User: Here is the target, a winged helix-turn-helix domain-containing protein from Syntrophoarchaeum: MEERIGITAGKVWHLLSERGELALTNIVKEIDEPPSMVYMAIGWLAREGKLEFMASRRGRGQRVVLKGW

And here is the starting antibody Fv: VH: EVQLVESGGDLVKPGGSLKLSCAASGFTFSKKVMSWVRQTPDKRLEWVATIASSGGSTYYPDTVKGRFTISRDNAKNTLYLQMSSLKSEDTAMYYCTRLDYIGSSGERVFLYWGQGTSVTVSS VL: NIMMTQSPSSLAVSAGEKVTMNCKSSQSLFDDFGGKNVLAWYQQKPGQSPKLLIYWASTRYSGVPDRFTGSGSGTDFTLTISSVQTEDLAVYYCHQSLDASSITFGGGTKLEIK

Predicted starting complex, target first:
């Protein structure tokens, strides 16, 4: 379980590095892992202080960047 | 083949405005982080602006923050730089660049560059 | 802001000679997360746009000849050309991109061939 979360967190990290910013829902759509695994991986990165979350100005949920990006 | 073609460079007076364009082809523009980098007459390179693939996040050095705005139209595969309150020190060749993520650890490099468009700010 | 200082500002050598140029950063470029030094080298030939030579301080980009070697760590980095060719006439820049809000280049080293 923990290994799979770690692998998925790596996939999320690489995707955000490539794109610079994505809506939370698009991260889940674009990662080839079950949505529950992607959300756990996002939680892992957030707990590690790797992410910033921003509210959408148009009220379409949250947008995510890598901290320092 | 990746191509980046800048346009819109001109001679302008101090305090003036100018909008640069960059036409992109040969890759999925909407999935790439784009930047502007300028080269001053003394051949120094200076990063000017970066925009996320979605257009939602932008980044600037303090030297241009508040005066320059990077934007993109993903439907037209075009990157823009709106420059205002131009100063003589903004005189440079302006390059459109693709800021690529390379390697497994998130190394970011300016992998593709256009030919540049020349901006001169002079009385 | 991370300041990048290159030396020398220029040099001239004969074809076939070994060339070494230096880049020093005001802060360590080692990224604990990736375990690599986030330092790139670019080459700009006369009349051309810059192109990537080296990333991660020592990894040659695809198609870059073996005579180009990047080395160093932390704050001190070196680009070496083991046997300079006439087509190596260029300005060489180091570059750091640890943080998207602070991307900086060295001032460049101009290489001339006698």
């Amino acid at each position: 379980m923990e290994e799979r979360i770690g692998i998925t967190a790596g996939k999320v990290w690489h995707l955000l590095s490539e794109r610079g910013e994505l809506a939370l829902t698009n991260i889940v759509k674009e990662i080839d892992e079950p949505p529950s695994m992607v959300y756990m991986a996002i939680g892992w990165l957030a707990r590690e202080g790797k992410l910033e979350f921003m509210a959408s100005r148009r009220g379409r949920g949250q947008r995510v960047v890598l901290k320092g990006w | 083949e990746v191509q980046l073609v800048e346009s819109g460079g001109d001679l302008v007076k101090p305090g003036g405005s100018l909008k640069l364009s960059c036409a992109a082809s040969g890759f999925t523009f909407s999935k790439k982080v784009m930047s502007w980098v300028r080269q001053t007459p003394d051949k120094r390179l200076e990063w000017v602006a970066t925009i996320a693939s979605s257009g939602g996040s932008t980044y600037y050095p303090d030297t241009v923050k508040g005066r320059f705005t990077i934007s993109r139209d993903n439907a037209k595969n075009t990157l823009y730089l709106q420059m205002s309150s131009l100063k003589s020190e903004d005189t440079a060749m302006y390059y459109c660049t693709r800021l690529d993520y390379i390697g497994s650890s998130g190394e970011r490099v300016f992998l593709y560059w256009g030919q540049g468009t020349s901006v001169t700010v002079s009385s | 802001n991370i300041m990048m200082t290159q030396s020398p500002s220029s040099l001239a050598v004969s074809a076939g000679e070994k060339v070494t140029m230096n880049c020093k950063s005001s802060q360590s470029l080692f990224d604990d997360f990736g375990g690599k030094n986030v330092l790139a080298w670019y080459q700009q030939k006369p009349g051309q746009s810059p192109k990537l030579l080296i990333y991660w301080a020592s990894t040659r980009y695809s198609g870059v000849p073996d005579r180009f070697t990047g080395s160093g760590s932390g704050t001190d980095f070196t680009l070496t050309i083991s046997s300079v060719q006439t087509e190596d006439l260029a300005v060489y820049y180091c570059h750091q991109s640890l943080d998207a809000s602070s991307i900086t280049f060295g001032g460049g080293t101009k290489l001339e061939i006698k």

Where does it sit?

Reply: The site spans helix residues Trp13, His14, Ser17, Glu18, Arg19 and Glu30, loop residues Gly20, Glu21, Leu22, Gly68 and Trp69, and Val65 on a strand. All structures and binding outcomes here are computed, not measured. Antibody residues are labelled heavy or light and numbered sequentially along each chain; the rest are the target's. Each variant is compared with the template, the best design so far.

User: What do heavy Y101F and G106R with light A100G do?

Reply: Predicted binding is essentially unchanged, so the template stays. In CDR-H3, heavy Phe101 trades Trp13 and His14 for Glu18 and Trp69, while heavy Arg106 reaches Trp13. Light Gly100 in CDR-L3 keeps its backbone hydrogen bond to Gly68 but loses Trp69. These exchanges may cancel out.

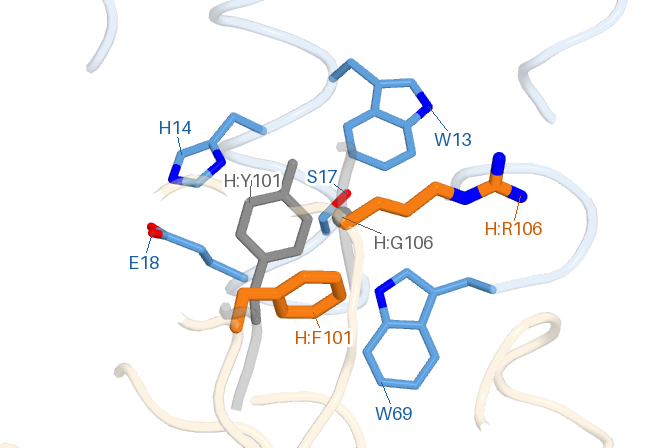
Heavy Y101F and G106R near Trp13, His14, Ser17, Glu18 and Trp69, with old side chains gray, new ones orange and target residues blue. Dashes in these pictures mark polar contacts in a single prediction; the description keeps to bonds found in a majority of the models.

User: And heavy S54T?

Reply: It gives a predicted gain and becomes the template. In CDR-H2, serine hydrogen-bonds to Glu21 and Arg63; threonine keeps only the Glu21 bond, and heavy Tyr59 leaves Trp69. The contacts don't explain the gain, though a branched side chain might steady the loop.

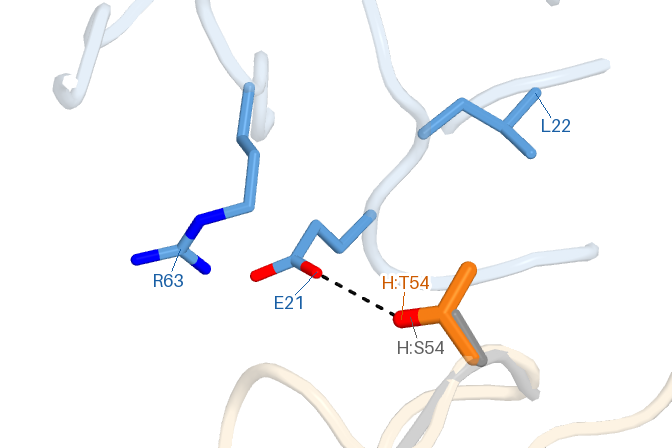
Heavy S54T beside Glu21, Leu22 and Arg63.

User: What about heavy S57P?

Reply: A large predicted loss, with no reliable placement of the antibody. Heavy Ser57 in CDR-H2 hydrogen-bonds to Glu21 through both backbone and side chain. Proline can donate neither bond, which plausibly matters in this template.

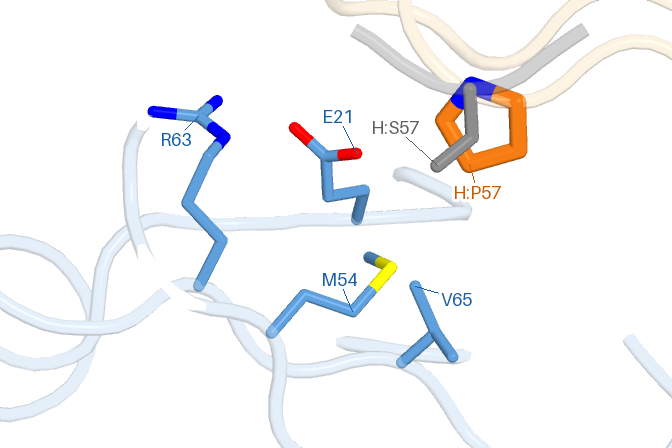
Heavy S57P with Glu21, Met54, Arg63 and Val65.

User: Heavy K31G, G56S and Y101T together?

Reply: The predicted loss is large, and the complex becomes uncertain. In the template, heavy Lys31 in CDR-H1 lies against Arg19, heavy Gly56 in CDR-H2 bonds to Arg63 through its backbone, and heavy Tyr101 covers Trp13, His14, Ser17 and Glu18. With all three changed, the cause is unclear.

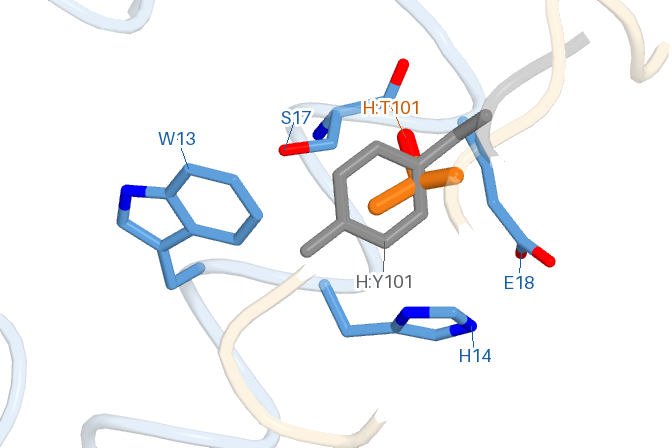
Heavy Y101T facing Trp13, His14, Ser17 and Glu18.

User: How about heavy T54N with light I103H?

Reply: This pair brings a large predicted loss and no dependable model. It replaces heavy Thr54, bonded to Glu21, and light Ile103, a CDR-L3 contact with Trp69. Polar histidine may suit the indole ring less than isoleucine does.

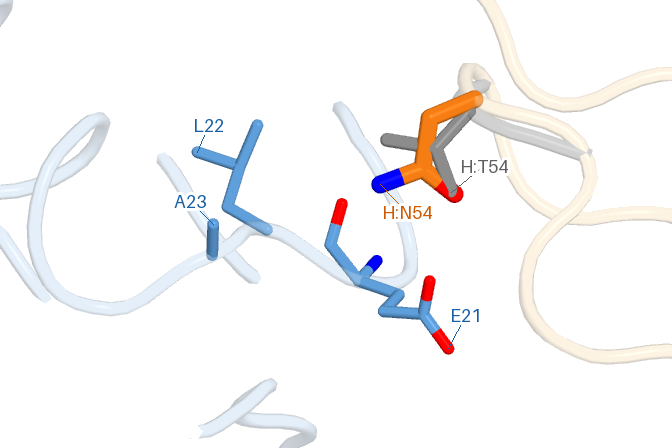
Heavy T54N, laid onto the template's pose, near Glu21, Leu22 and Ala23.

User: And heavy K31E with Y101K?

Reply: A large predicted loss, leaving the binding mode unresolved. Glutamate should relieve the like-charge pairing of heavy Lys31 with Arg19, but the variant also swaps the aromatic ring lying along the helix for a charged, flexible lysine. Their effects can't be separated.

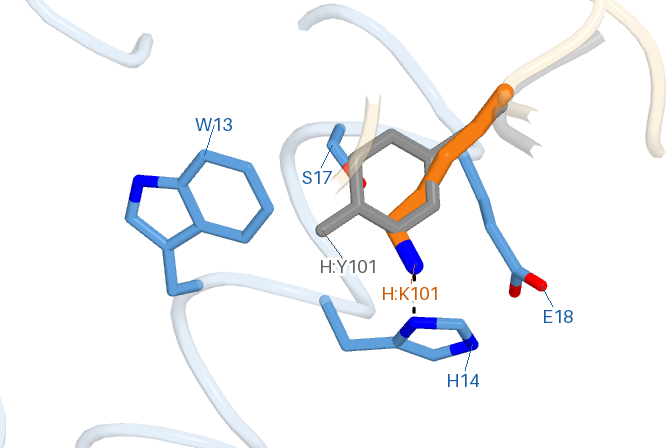
Heavy Y101K beside Trp13, His14, Ser17 and Glu18.

User: What of heavy S57I and Y101L with light S97A?

Reply: They produce a predicted loss. Heavy Ile57 touches Glu21, Met54 and Trp69 but lacks serine's hydrogen bonds. Heavy Leu101 gives up Trp13, and light Ala97 in CDR-L3 drops a faint Trp69 contact. Heavy Leu99 and Arg108 also leave Trp69, so the new contacts apparently fail to compensate.

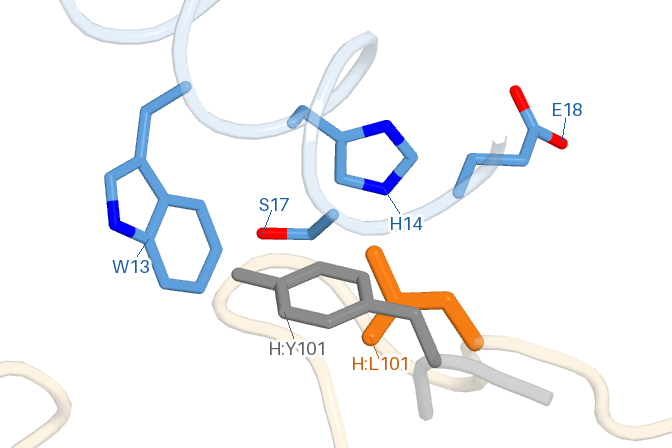
Heavy Y101L alongside Trp13, His14, Ser17 and Glu18.

User: Heavy L99D on its own?

Reply: The result is a large predicted loss, with no settled placement. Heavy Leu99 in CDR-H3 rests against Trp69, and aspartate probably pays a price for burying its charge beside that ring.

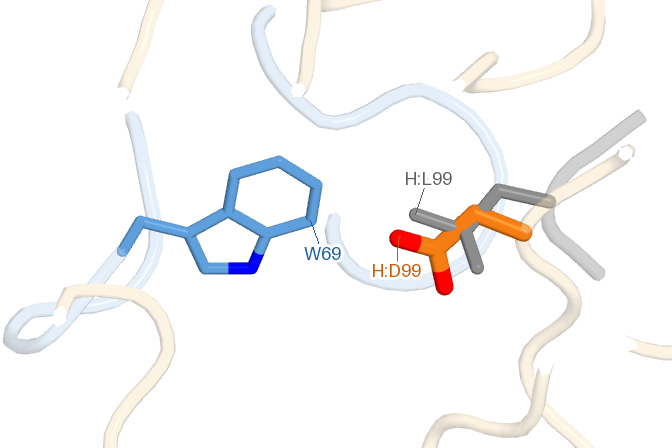
Heavy L99D next to Trp69.

User: And heavy K31F and R108I with light D99K?

Reply: These give a large predicted loss and an unreliable complex. In the template, heavy Lys31 meets Arg19, heavy Arg108 in CDR-H3 meets Ser17 and Trp69, and light Asp99 in CDR-L3 meets Gly68. Isoleucine may lack arginine's reach, but no mutation is isolated.

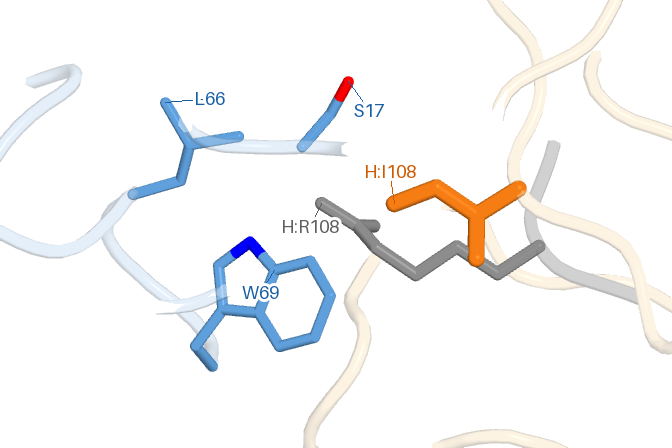
Heavy R108I with Ser17, Leu66 and Trp69.

User: What does heavy G56S do alone?

Reply: It causes a large predicted loss, with no trustworthy pose. Heavy Gly56, whose backbone bonds to Arg63, may need a conformation that side chains disfavor. This mutation could by itself account for the earlier triple variant containing it.

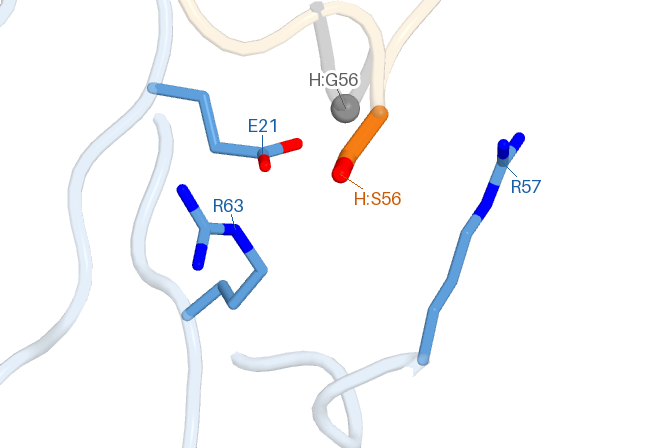
Heavy G56S near Glu21, Arg57 and Arg63.

User: Heavy K31A with T54N?

Reply: That is a predicted loss. Heavy Ala31 still touches Arg19, without the repulsion, while heavy Asn54 bonds to the backbone of Glu21 instead of its side chain. Heavy Gly56 loses its bond to Arg63, suggesting a less favorable CDR-H2 arrangement.

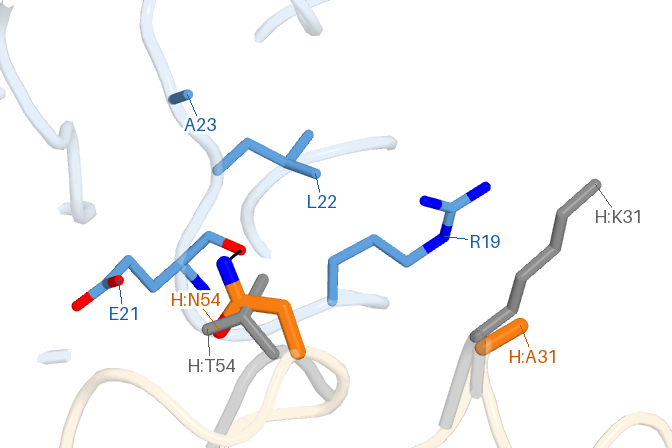
Heavy T54N and K31A around Arg19, Glu21, Leu22 and Ala23.

User: How do heavy V33Q and light F33R fare?

Reply: They yield a predicted gain, and both enter the template. In CDR-H1, valine touches only Arg19; heavy Gln33 adds Gly20 and a hydrogen bond to Ser17's backbone. Light Arg33 in CDR-L1 keeps phenylalanine's Trp13 contact, loses Lys50 and bonds to Lys67's backbone. Long hydrogen-bond donors seem to suit these exposed backbone groups, though either could be responsible.

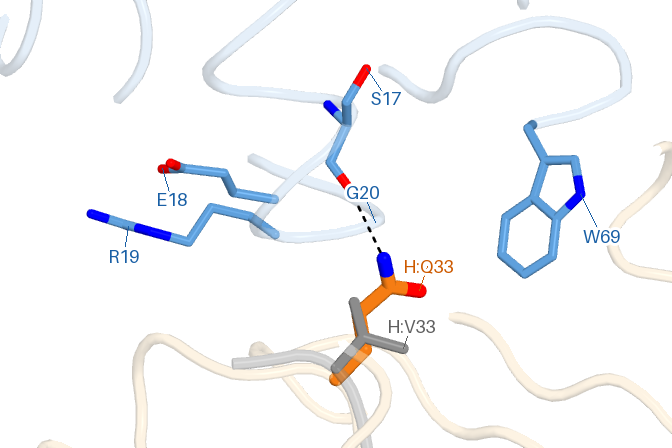
Heavy V33Q among Ser17, Glu18, Arg19, Gly20 and Trp69.

User: And heavy S57P, Y101V and E107M?

Reply: A predicted gain, and all three are carried forward. Heavy Pro57 rests against Glu21 without serine's bonds, heavy Val101 trades His14 for Trp69, and heavy 107 in CDR-H3 makes no lasting contact before or after. Heavy Arg108 and light Ala100 gain bonds to Trp69's backbone, which may offset the lost ones, including light Arg33's to Lys67. Proline's earlier cost evidently depends on its surroundings.

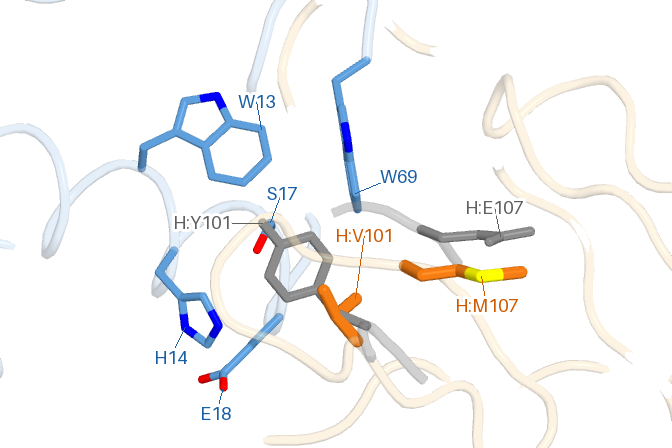
Heavy Y101V and E107M with Trp13, His14, Ser17, Glu18 and Trp69.

User: What about heavy A52L and P57I with light D99Y?

Reply: The predicted loss is large. In CDR-H2, heavy Leu52 and Ile57 keep their predecessors' contacts with Gly20 and Glu21, and light Tyr99 swaps a faint Trp69 contact for Gly68. But heavy Gln33 loses Gly20 and heavy Thr54 fits less closely against Glu21, perhaps because of the added bulk.

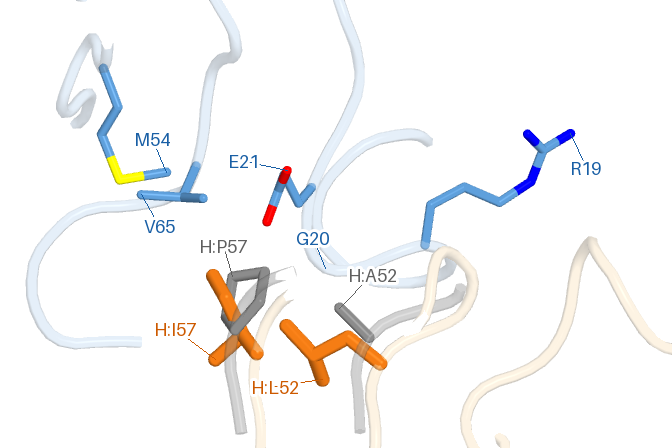
Heavy P57I and A52L near Arg19, Gly20, Glu21, Met54 and Val65.

User: Heavy G56T?

Reply: It brings a large predicted loss. Glycine now only grazes Glu21, whereas threonine forms a backbone hydrogen bond with it. However, the antibody shifts toward Trp69, and heavy Lys31 and Gln33 lose Arg19. The new bond apparently can't repay that displacement.

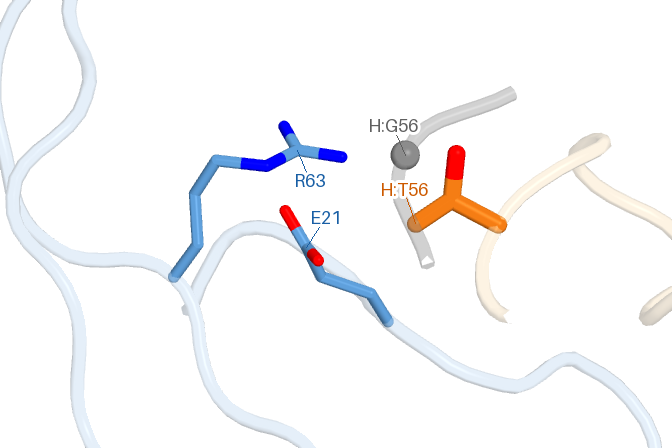
Heavy G56T beside Glu21 and Arg63.

User: And heavy G56H?

Reply: Histidine also gives a large predicted loss. It makes the same backbone bond to Glu21, and the antibody again moves, pulling heavy Gln33 off Arg19 and Gly20. Serine, threonine and histidine all losing suggests that this loop needs glycine's flexibility or small size.

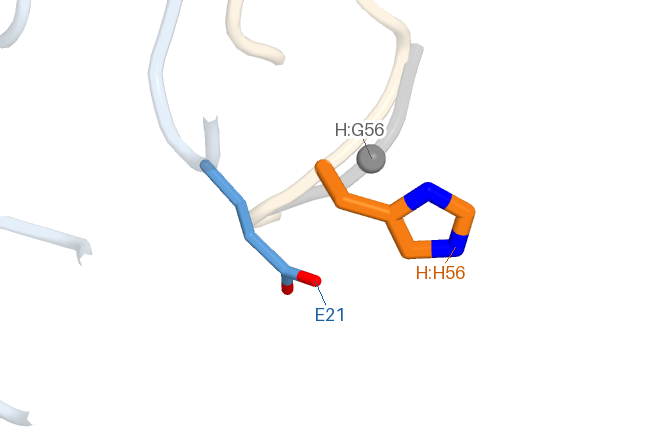
Heavy G56H at Glu21, with the old binder laid onto the new pose.

User: Heavy A52N with S104R?

Reply: A large predicted loss, without a credible docked structure. Heavy Ala52 sits against Gly20, while heavy Ser104 in CDR-H3 only brushes His14. Crowding at Gly20 would fit both this and the leucine variant, though neither isolates the position.

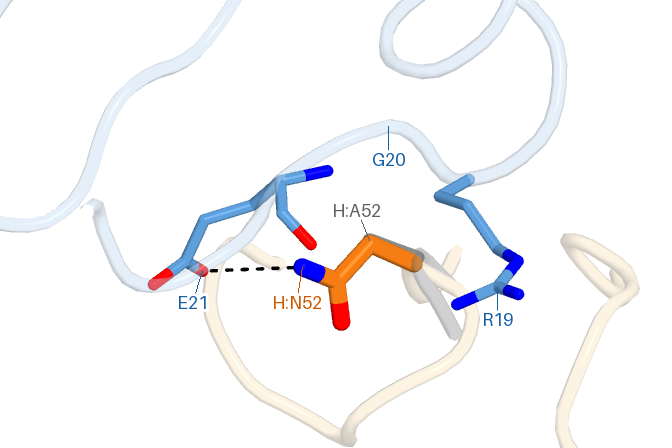
Heavy A52N facing Arg19, Gly20 and Glu21.

User: And heavy K31Y, S53Y and G106E?

Reply: They show a large predicted loss, and the placement is uncertain. In the template, heavy Lys31 and the CDR-H2 residue heavy Ser53 both hydrogen-bond to Arg19, and heavy Gly106 skims Trp69. Two tyrosines may overcrowd Arg19, or glutamate may sit poorly beside Trp69.

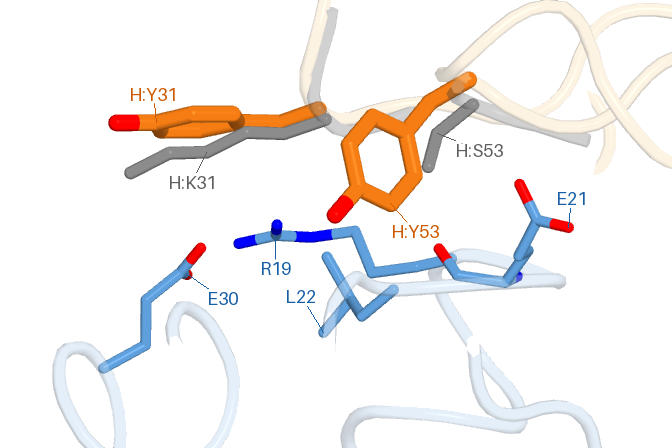
Heavy S53Y and K31Y, laid onto the template's pose, near Arg19, Glu21, Leu22 and Glu30.

User: Which design is best overall?

Reply: The one with heavy V33Q, S54T, S57P, Y101V and E107M plus light F33R. It shows a large predicted gain over the start, with a confidently modelled interface.

Its sequence is: VH: EVQLVESGGDLVKPGGSLKLSCAASGFTFSKKQMSWVRQTPDKRLEWVATIASTGGPTYYPDTVKGRFTISRDNAKNTLYLQMSSLKSEDTAMYYCTRLDVIGSSGMRVFLYWGQGTSVTVSS VL: NIMMTQSPSSLAVSAGEKVTMNCKSSQSLFDDRGGKNVLAWYQQKPGQSPKLLIYWASTRYSGVPDRFTGSGSGTDFTLTISSVQTEDLAVYYCHQSLDASSITFGGGTKLEIK

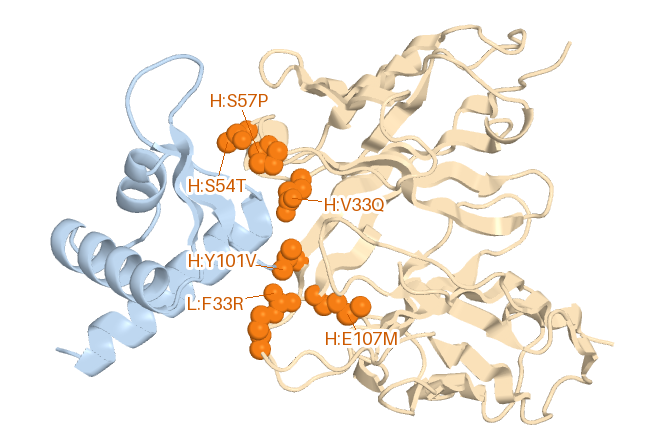
The final complex, with the target pale blue, the binder pale orange and side chains that differ from the start as orange spheres.

User: So what does this target want from a binder?

Reply: The predictions favor a close fit along Ser17 to Glu21, with many hydrogen bonds to the target's backbone. Heavy Gln33 reaches the backbone of Ser17 and Glu18, heavy Ser53 and Lys31 hold Arg19, small heavy Ala52 fits against Gly20, and heavy Thr54 bonds to Glu21, with heavy Pro57 alongside in this setting.

Around Gly68 and Trp69, they favor nonpolar contact from heavy Val101, long donors at heavy Arg108 and light Arg33, and a backbone bond from light Ala100.

They most clearly disfavor replacing heavy Gly56 or putting aspartate at heavy 99. Less certainly, since those mutations come in combinations, they argue against bulk at heavy 52 and 53 and against replacing heavy Lys31, despite its like charge with Arg19.